# Designing a minibinder for an Hsp90 activator homologue domain

How do you hold on to a surface that is oily in one spot and polar a few atoms away? This site mixes methionines and aromatic rings with serines, lysines and acidic residues. Covering a nonpolar group can pay off, but covering a polar one strips away its water and usually calls for a partner in return.

The target is an Activator of Hsp90 ATPase homologue 1/2-like C-terminal domain-containing protein from Bacteroidota: MKSNGLFDFSIDRENRTIRITREFDASLELVWQAWTMPQLLDQWCAPNPYRTETKTLDFQEGGFWHYAIVSPEGNKHWSRYDYKKIEPQKSITELRAFSDENGRVNPDFPRTECTLIFSETDGKTRVKITEKYKSPEMFEKMATTSHKKGFSSHLKNLDDLLLTLKNR

The 71-residue binder starts as: GKSTPAEIERRRRQRIMLQAAIAILEEAQKDLEENGDENDPIEGFLFAQIPKALGMLYVMLKKVQDLEAAQ

A model of the two together, with the target as the first chain:
């Protein structure tokens, strides 16, 4: 049975914040693993035909995730998330940035502060994601139907991964 | 100090390049929003990446325009 497919995408222009809520038909433990283990992140975060290649994931407060999205032609686009706060199986607060291949953050672009909150009800997991933007210019381009649809596309890959993991 | 003619020309070229890139991406985004399917792998990727690219280009365009205003 497919989940009810809860997917809310709302734009809070007063606070330059985008709020996403998505329900997954999987346990909290499994969804948490999918967001925190590099071998799982590498399987779902990139849309086809791209892939994610984690260079380093140090999952602890003060740690970071340094990864690339890799095109079919082999071109790499690097990003870095720095973990500000972690409450195991409850929440993650992170600063997201573009980076170079050595993990250096690009200072020309403001970082996005993201908070993820995980909860479980009746064997399903709800993830609430808040994307807070400092730059009005970046916010205006992210506060769009295109971003919602792109985000939905990535989360469909996660549904597929979770289904595979549940059948083990 | 005052901007040199070379610096003035550099900022003009940068602005024009950024405006051209923005125009192409905005046209593509409009087509995608009207005709695209987020379940198609390529169009799903474009839905996700075009907003990010536009955001970056607009951040840079503002920086260049601020530099031009200070000349």
């Amino acid at each position: 049975m497919k989940s009810n497919g809860l997917f809310d995408f709302s734009i809070d222009r007063e606070n330059r914040t985008i709020r996403i809520t998505r329900e997954f038909d999987a346990s909290l433990e499994l969804v948490w693993q999918a967001w925190t283990m590099p071998q799982l992140l590498d399987q779902w975060c990139a849309p086809n035909p791209y892939r994610t290649e984690t260079k380093t994931l140090d999952f602890q407060e003060g740690g970071f995730w340094h990864y690339a999205i890799v095109s079919p032609e082999g071109n790499k686009h690097w990003s870095r998330y720095d973990y500000k706060k972690i409450e195991p199986q409850k929440s993650i607060t992170e600063l997201r940035a573009f980076s170079d291949e050595n993990g250096r953050v690009n200072p020309d672009f403001p970082r996005t502060e993201c908070t993820l909150i995980f909860s479980e009800t009746d064997g399903k997991t709800r993830v609430k994601i808040t994307e807070k933007y400092k730059s009005p210019e970046m916010f205006e381009k992210m506060a769009t139907t295109s971003h919602k649809k792109g985000f939905s596309s990535h989360l469909k890959n996660l549904d597929d991964l979770l289904l595979t993991l549940k059948n083990r | 100090g005052k901007s040199t003619p070379a610096e003035i020309e550099r900022r003009r070229r940068q602005r024009i390049m950024l405006q051209a890139a923005i125009a192409i991406l905005e046209e593509a985004q409009k087509d995608l929003e009207e005709n695209g399917d987020e379940n198609d792998p390529i169009e799903g990727f474009l839905f996700a990446q075009i907003p990010k690219a536009l955001g970056m280009l607009y951040v840079m365009l503002k920086k260049v325009q601020d530099l031009e205003a200070a000349q």

The structures and binding effects here, however plausible, are computed rather than measured. Each design makes one edit to the parent, meaning the best design so far, and is compared with it.

## The far end of helix 2

How does V59I rate as a change to the binder? It is most likely beneficial, with plainly better predicted binding. In the binder's helix 2, Val59 touches only the target's Phe109, whereas isoleucine also reaches Ser135 and Met138. The extra carbon probably fills spare room, and this design becomes the parent.

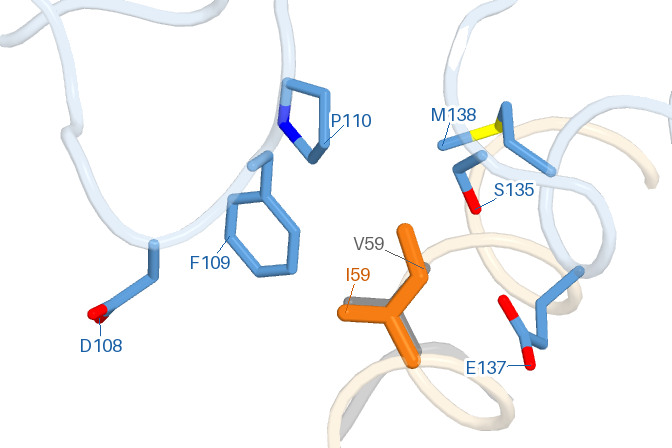
V59I near the target's Phe109, Ser135 and Met138, with the old side chain gray, the new one orange and target residues blue. In every panel, a dashed line is a polar contact in that particular model; the discussion ignores those that don't recur across predictions.

What does I59D do to binding? It is predicted to weaken it greatly. With aspartate replacing the isoleucine, no reliable bound arrangement emerges. A carboxylate is presumably costly to bury against the target's Phe109 and Met138, so Ile59 stays.

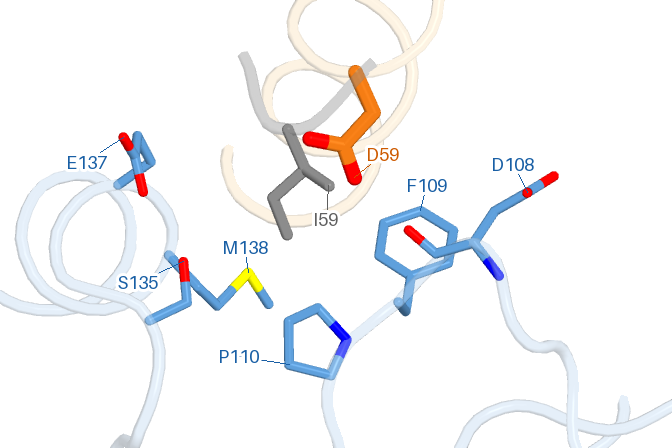
I59D near the target's Phe109, Ser135 and Met138.

## Along helix 1

Should you prioritize E26D when choosing binders to make? There is no particular reason to, as predicted binding is about unchanged. The binder's Glu26 forms a salt bridge with the target's Lys141, and the shorter aspartate keeps it, perhaps because lysine is flexible enough to adjust. Nearby, the binder's Glu33 gains packing against the target's Ser146, to no evident benefit. The parent stands.

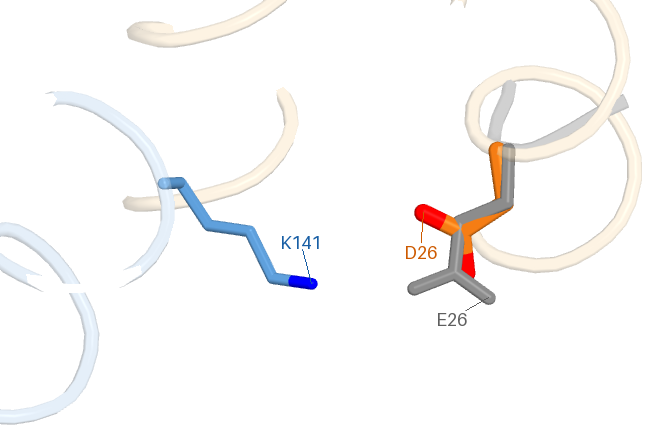
E26D beside the target's Lys141.

True or false: relative to the parent, Q14E favors binding? False; modelled binding is essentially unaffected. Neither glutamine nor glutamate at this binder position makes a lasting target contact, which likely explains why the charge matters so little. The same extra Glu33 packing appears, and the edit is not kept.

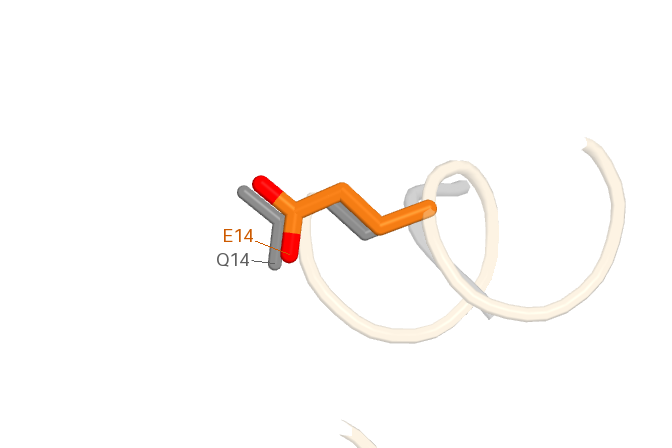
Q14E, with no target residue close enough to be drawn.

## Around the target's Ser146 and Tyr50

Does F47Q make the binder less effective? Yes, far less, by prediction. Phe47, in the binder's helix 2, rests against the target's Ser146 and Lys149, and the glutamine design cannot be placed with confidence. Lysine has a long hydrocarbon stem beneath its charge, which a broad ring probably covers better than a polar amide can.

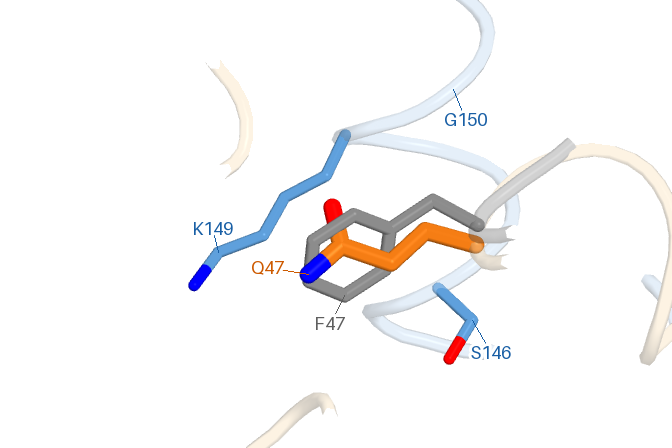
Q47 of the F47Q design, laid onto the parent's pose near the target's Ser146, Lys149 and Gly150.

Suppose someone swaps in Q29F: is that an upgrade? No, it is expected to be a severe downgrade. Gln29, in the binder's helix 1, both touches and hydrogen-bonds to the target's Ser146. Phenylalanine cannot make that bond and may also crowd the spot; its binding mode is left uncertain.

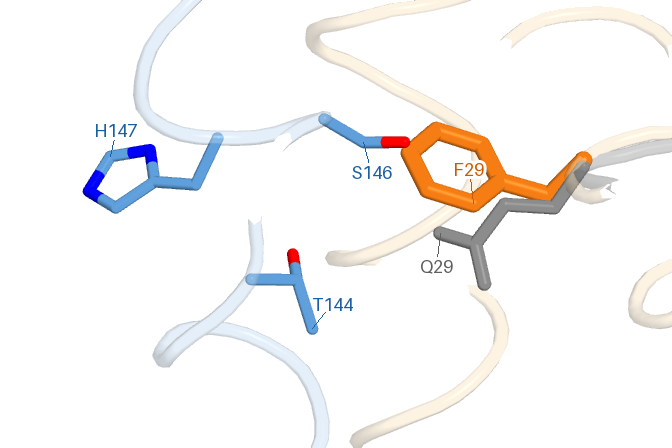
Q29F laid onto the parent's pose near the target's Thr144, Ser146 and His147.

How would you rate F45M? It is most likely very harmful to binding. The binder's Phe45, in helix 2, lies against the target's Pro47, Tyr50 and Ile69. Methionine keeps the first two and adds Ala46, but loses Ile69. A flexible chain seems a poor substitute for a flat ring here, even though both are nonpolar.

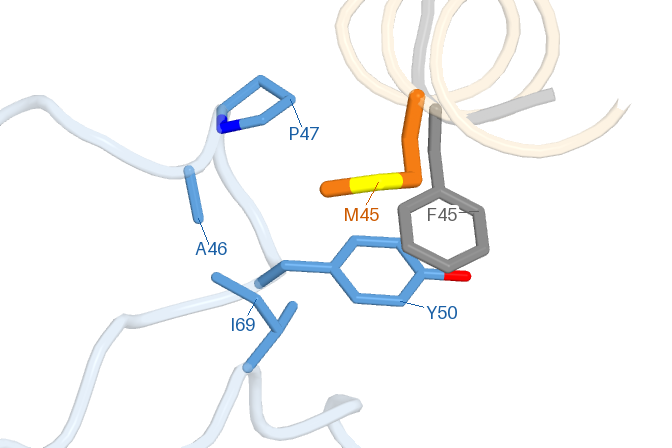
F45M among the target's Ala46, Pro47, Tyr50 and Ile69.

What happens to binding with E33K? It weakens sharply in the prediction. Glu33, in the binder's helix 1, hydrogen-bonds to both the side chain and the backbone of the target's Ser146. Lysine donates hydrogen bonds rather than accepting them, which may be why no convincing complex forms.

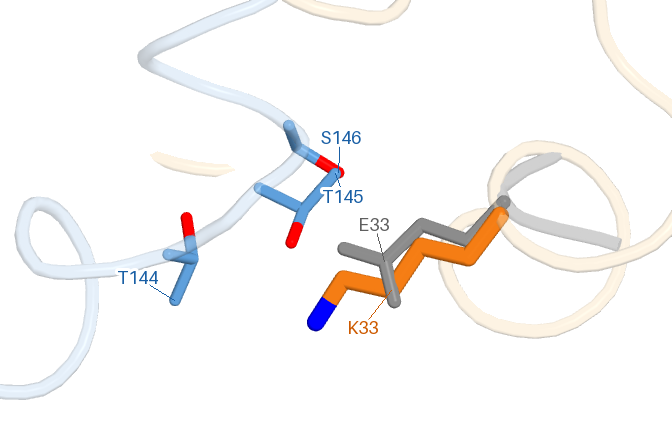
E33K laid onto the parent's pose near the target's Thr144, Thr145 and Ser146.

Does F45H deserve priority? No, put it well down the list, because computed binding falls steeply. Of phenylalanine's three target partners, histidine keeps only Tyr50, losing Pro47 and Ile69. It is aromatic, but apparently too small or too polar for this patch.

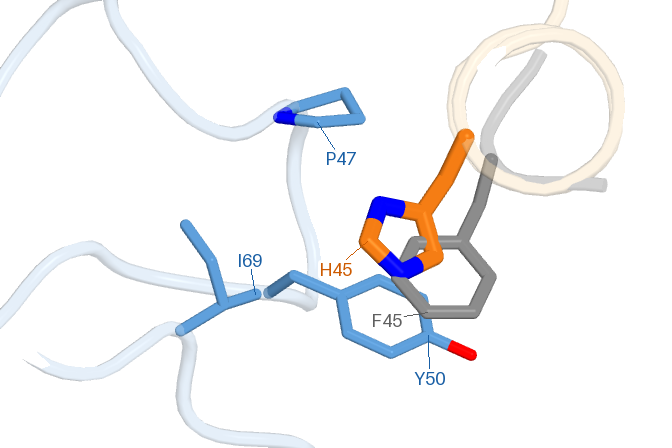
F45H near the target's Pro47, Tyr50 and Ile69.

## The middle of helix 2

Is it true that L54K favors binding? No, it is predicted to disfavor it strongly. The binder's Leu54 leans on the target's Lys141, and the lysine design finds no dependable fit. The edit likely trades nonpolar packing for repulsion between two positive charges.

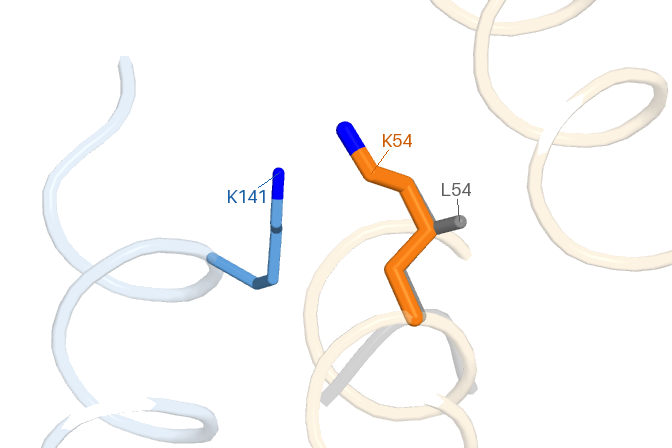
L54K laid onto the parent's pose beside the target's Lys141.

Does K52I leave the binder less effective? No, it is predicted to be plainly more effective. The binder's Lys52 contacts the target's Met142; isoleucine keeps that contact and adds Phe98. Both neighbours are nonpolar, so an uncharged, branched side chain plausibly suits them better. This design, carrying V59I and K52I, becomes the parent.

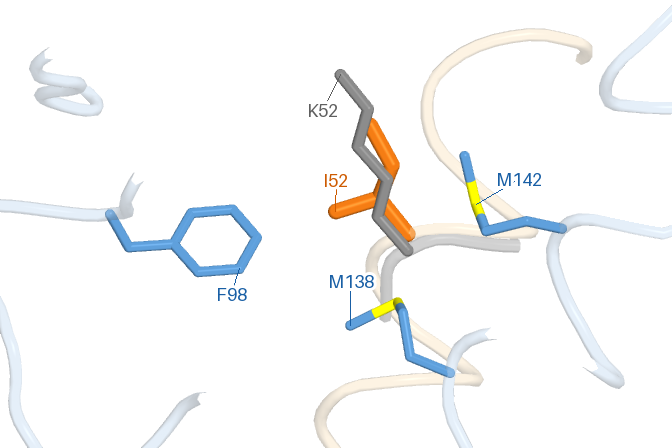
K52I near the target's Phe98, Met138 and Met142.

## The Ser146 and Tyr50 patches

Suppose E33K goes into this new parent: is it an upgrade here? No, it is again a large predicted downgrade. The binder's Glu33 now packs against the target's Ser146 as well as making both hydrogen bonds, and lysine once more leaves the placement in doubt. The added packing from Ile52 does not seem to compensate.

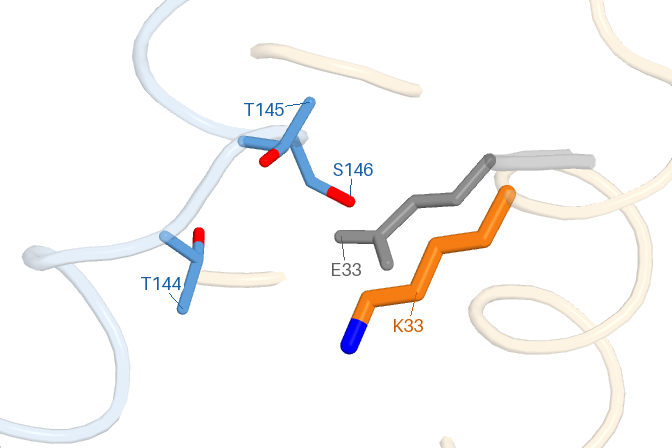
E33K near the target's Thr144, Thr145 and Ser146.

Where does F45I rate? It is most likely harmful, with a clear though not drastic loss of binding. Isoleucine retains the target's Pro47 and Tyr50 but misses Ile69, and the binder's Pro41 loses its contact with the target's Asn48. Methionine, histidine and isoleucine all lose Ile69, suggesting that phenylalanine's reach matters.

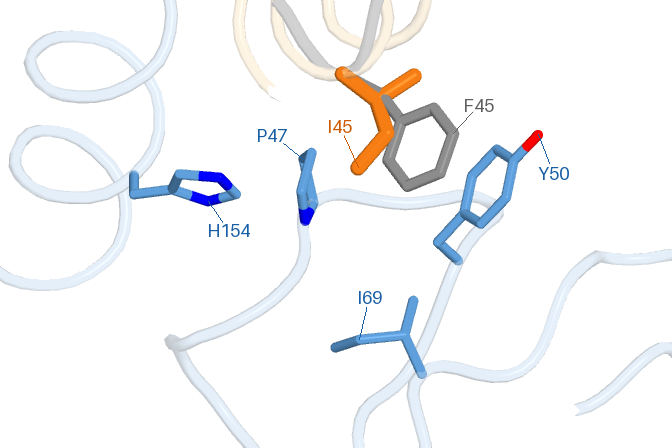
F45I among the target's Pro47, Tyr50, Ile69 and His154.

What does E33R do to binding? It is expected to weaken it greatly. Glutamate's bonds to the target's Ser146 give way to an unresolved binding mode. Like lysine, arginine is long, positive and a hydrogen-bond donor, so this binder position appears to need an acceptor, a negative charge or both.

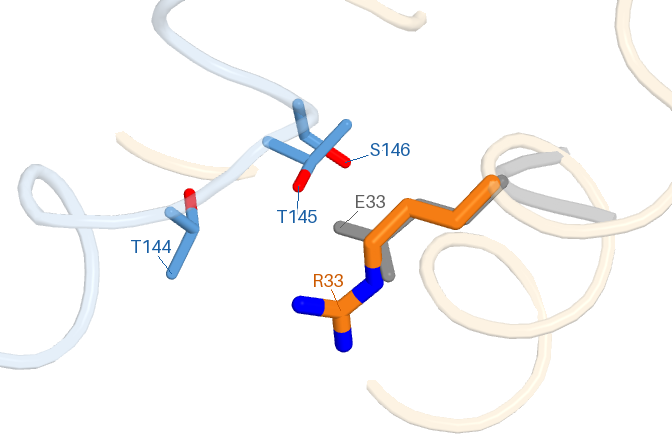
E33R laid onto the parent's pose near the target's Thr144, Thr145 and Ser146.

## Across the binding face

Should Y58W move up your list? No, move it down, since predicted binding plainly falls. Tyr58, in the binder's helix 2, spans the target's Glu137 and Lys141, while tryptophan touches only Lys141. The larger ring may be unable to sit against both, so tyrosine stays.

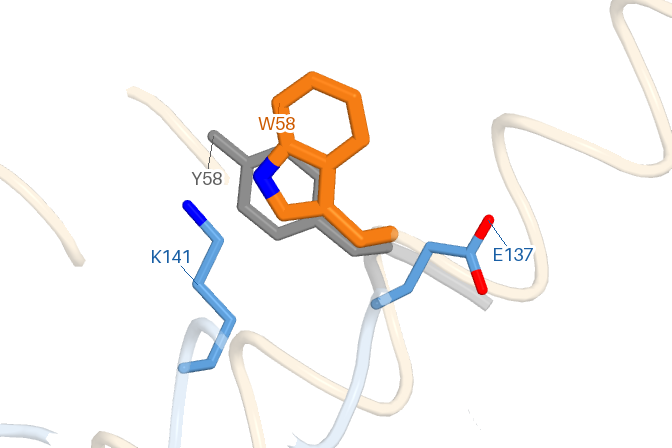
Y58W beside the target's Glu137 and Lys141.

True or false: I42L favors binding over the parent? False; computed binding holds about steady. Ile42, early in the binder's helix 2, only grazes the target's Asn48 and Pro49, and leucine brushes Asn48 and Tyr50 just as lightly. Swapping similar side chains at this fringe seems to matter little, and the parent is retained.

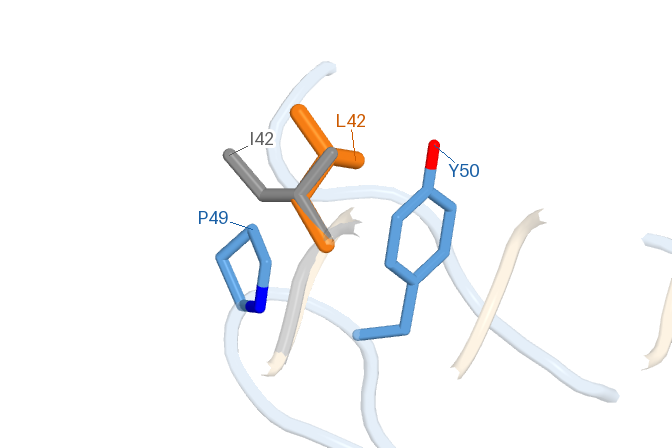
I42L near the target's Pro49 and Tyr50.

Is the binder less effective with M56Q? No, it is clearly more effective in the prediction. At this helix 2 position, methionine and glutamine both lie against the target's Phe98 and Phe109. Elsewhere, the binder's Ile42 settles onto the target's Pro49 and Tyr50, while binder Pro41 leaves target Asn48. A subtle repositioning may help, but the contacts do not explain why glutamine does better. The edit joins V59I and K52I in the new parent.

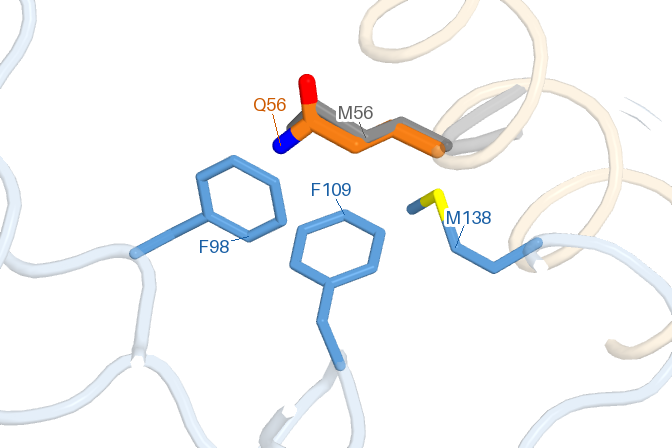
M56Q near the target's Phe98, Phe109 and Met138.

Would swapping in Q29E be an upgrade? No, it is modelled as a major downgrade. Glutamate preserves glutamine's hydrogen bond and packing with the target's Ser146, although the binder's Ile42 loses the target's Tyr50. These contacts hardly account for so large a drop. Possibly a second negative charge one turn from the binder's Glu33 is costly, and the edit is dropped.

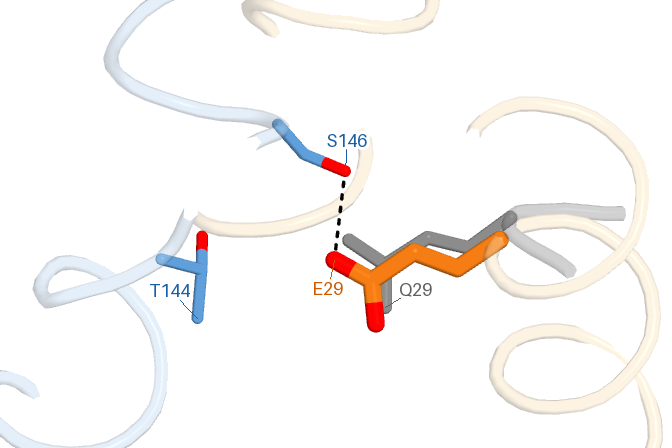
Q29E near the target's Thr144 and Ser146.

## What this target wants

The best design carries V59I, K52I and M56Q. It has a confidently modelled interface and is predicted to bind far better than the starting design.

Its sequence is: GKSTPAEIERRRRQRIMLQAAIAILEEAQKDLEENGDENDPIEGFLFAQIPIALGQLYIMLKKVQDLEAAQ

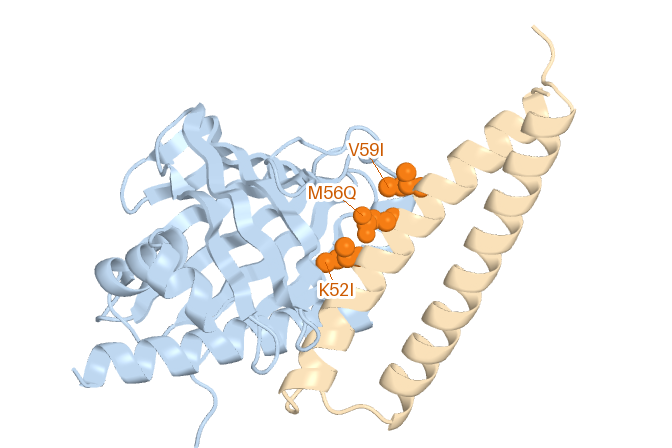
The final complex, with the target pale blue, the binder pale orange and the side chains that differ from the start as orange spheres.

The predictions favor a binder whose helix 2 supplies close, mostly nonpolar packing. They prefer isoleucine at position 52, against the target's Phe98 and Met142, and at 59, against Phe109, Ser135 and Met138. The binder's Phe45 suits the target's Pro47, Tyr50 and Ile69, while binder Phe47, Leu54 and Tyr58 cover the target's lysines. Glutamine is preferred to methionine at binder position 56, so more hydrophobic is not always better.

On helix 1, the predictions favor neutral Gln29 and acidic Glu33 as hydrogen-bond partners for the target's Ser146. Either acid serves at binder position 26, opposite the target's Lys141, and the modest swaps at 14 and 42 make little difference.

They argue against positive charge at binder positions 33 and 54, negative charge at 29 and 59, giving up the phenylalanine at 45 or 47, and bulkier side chains such as phenylalanine at 29 or tryptophan at 58.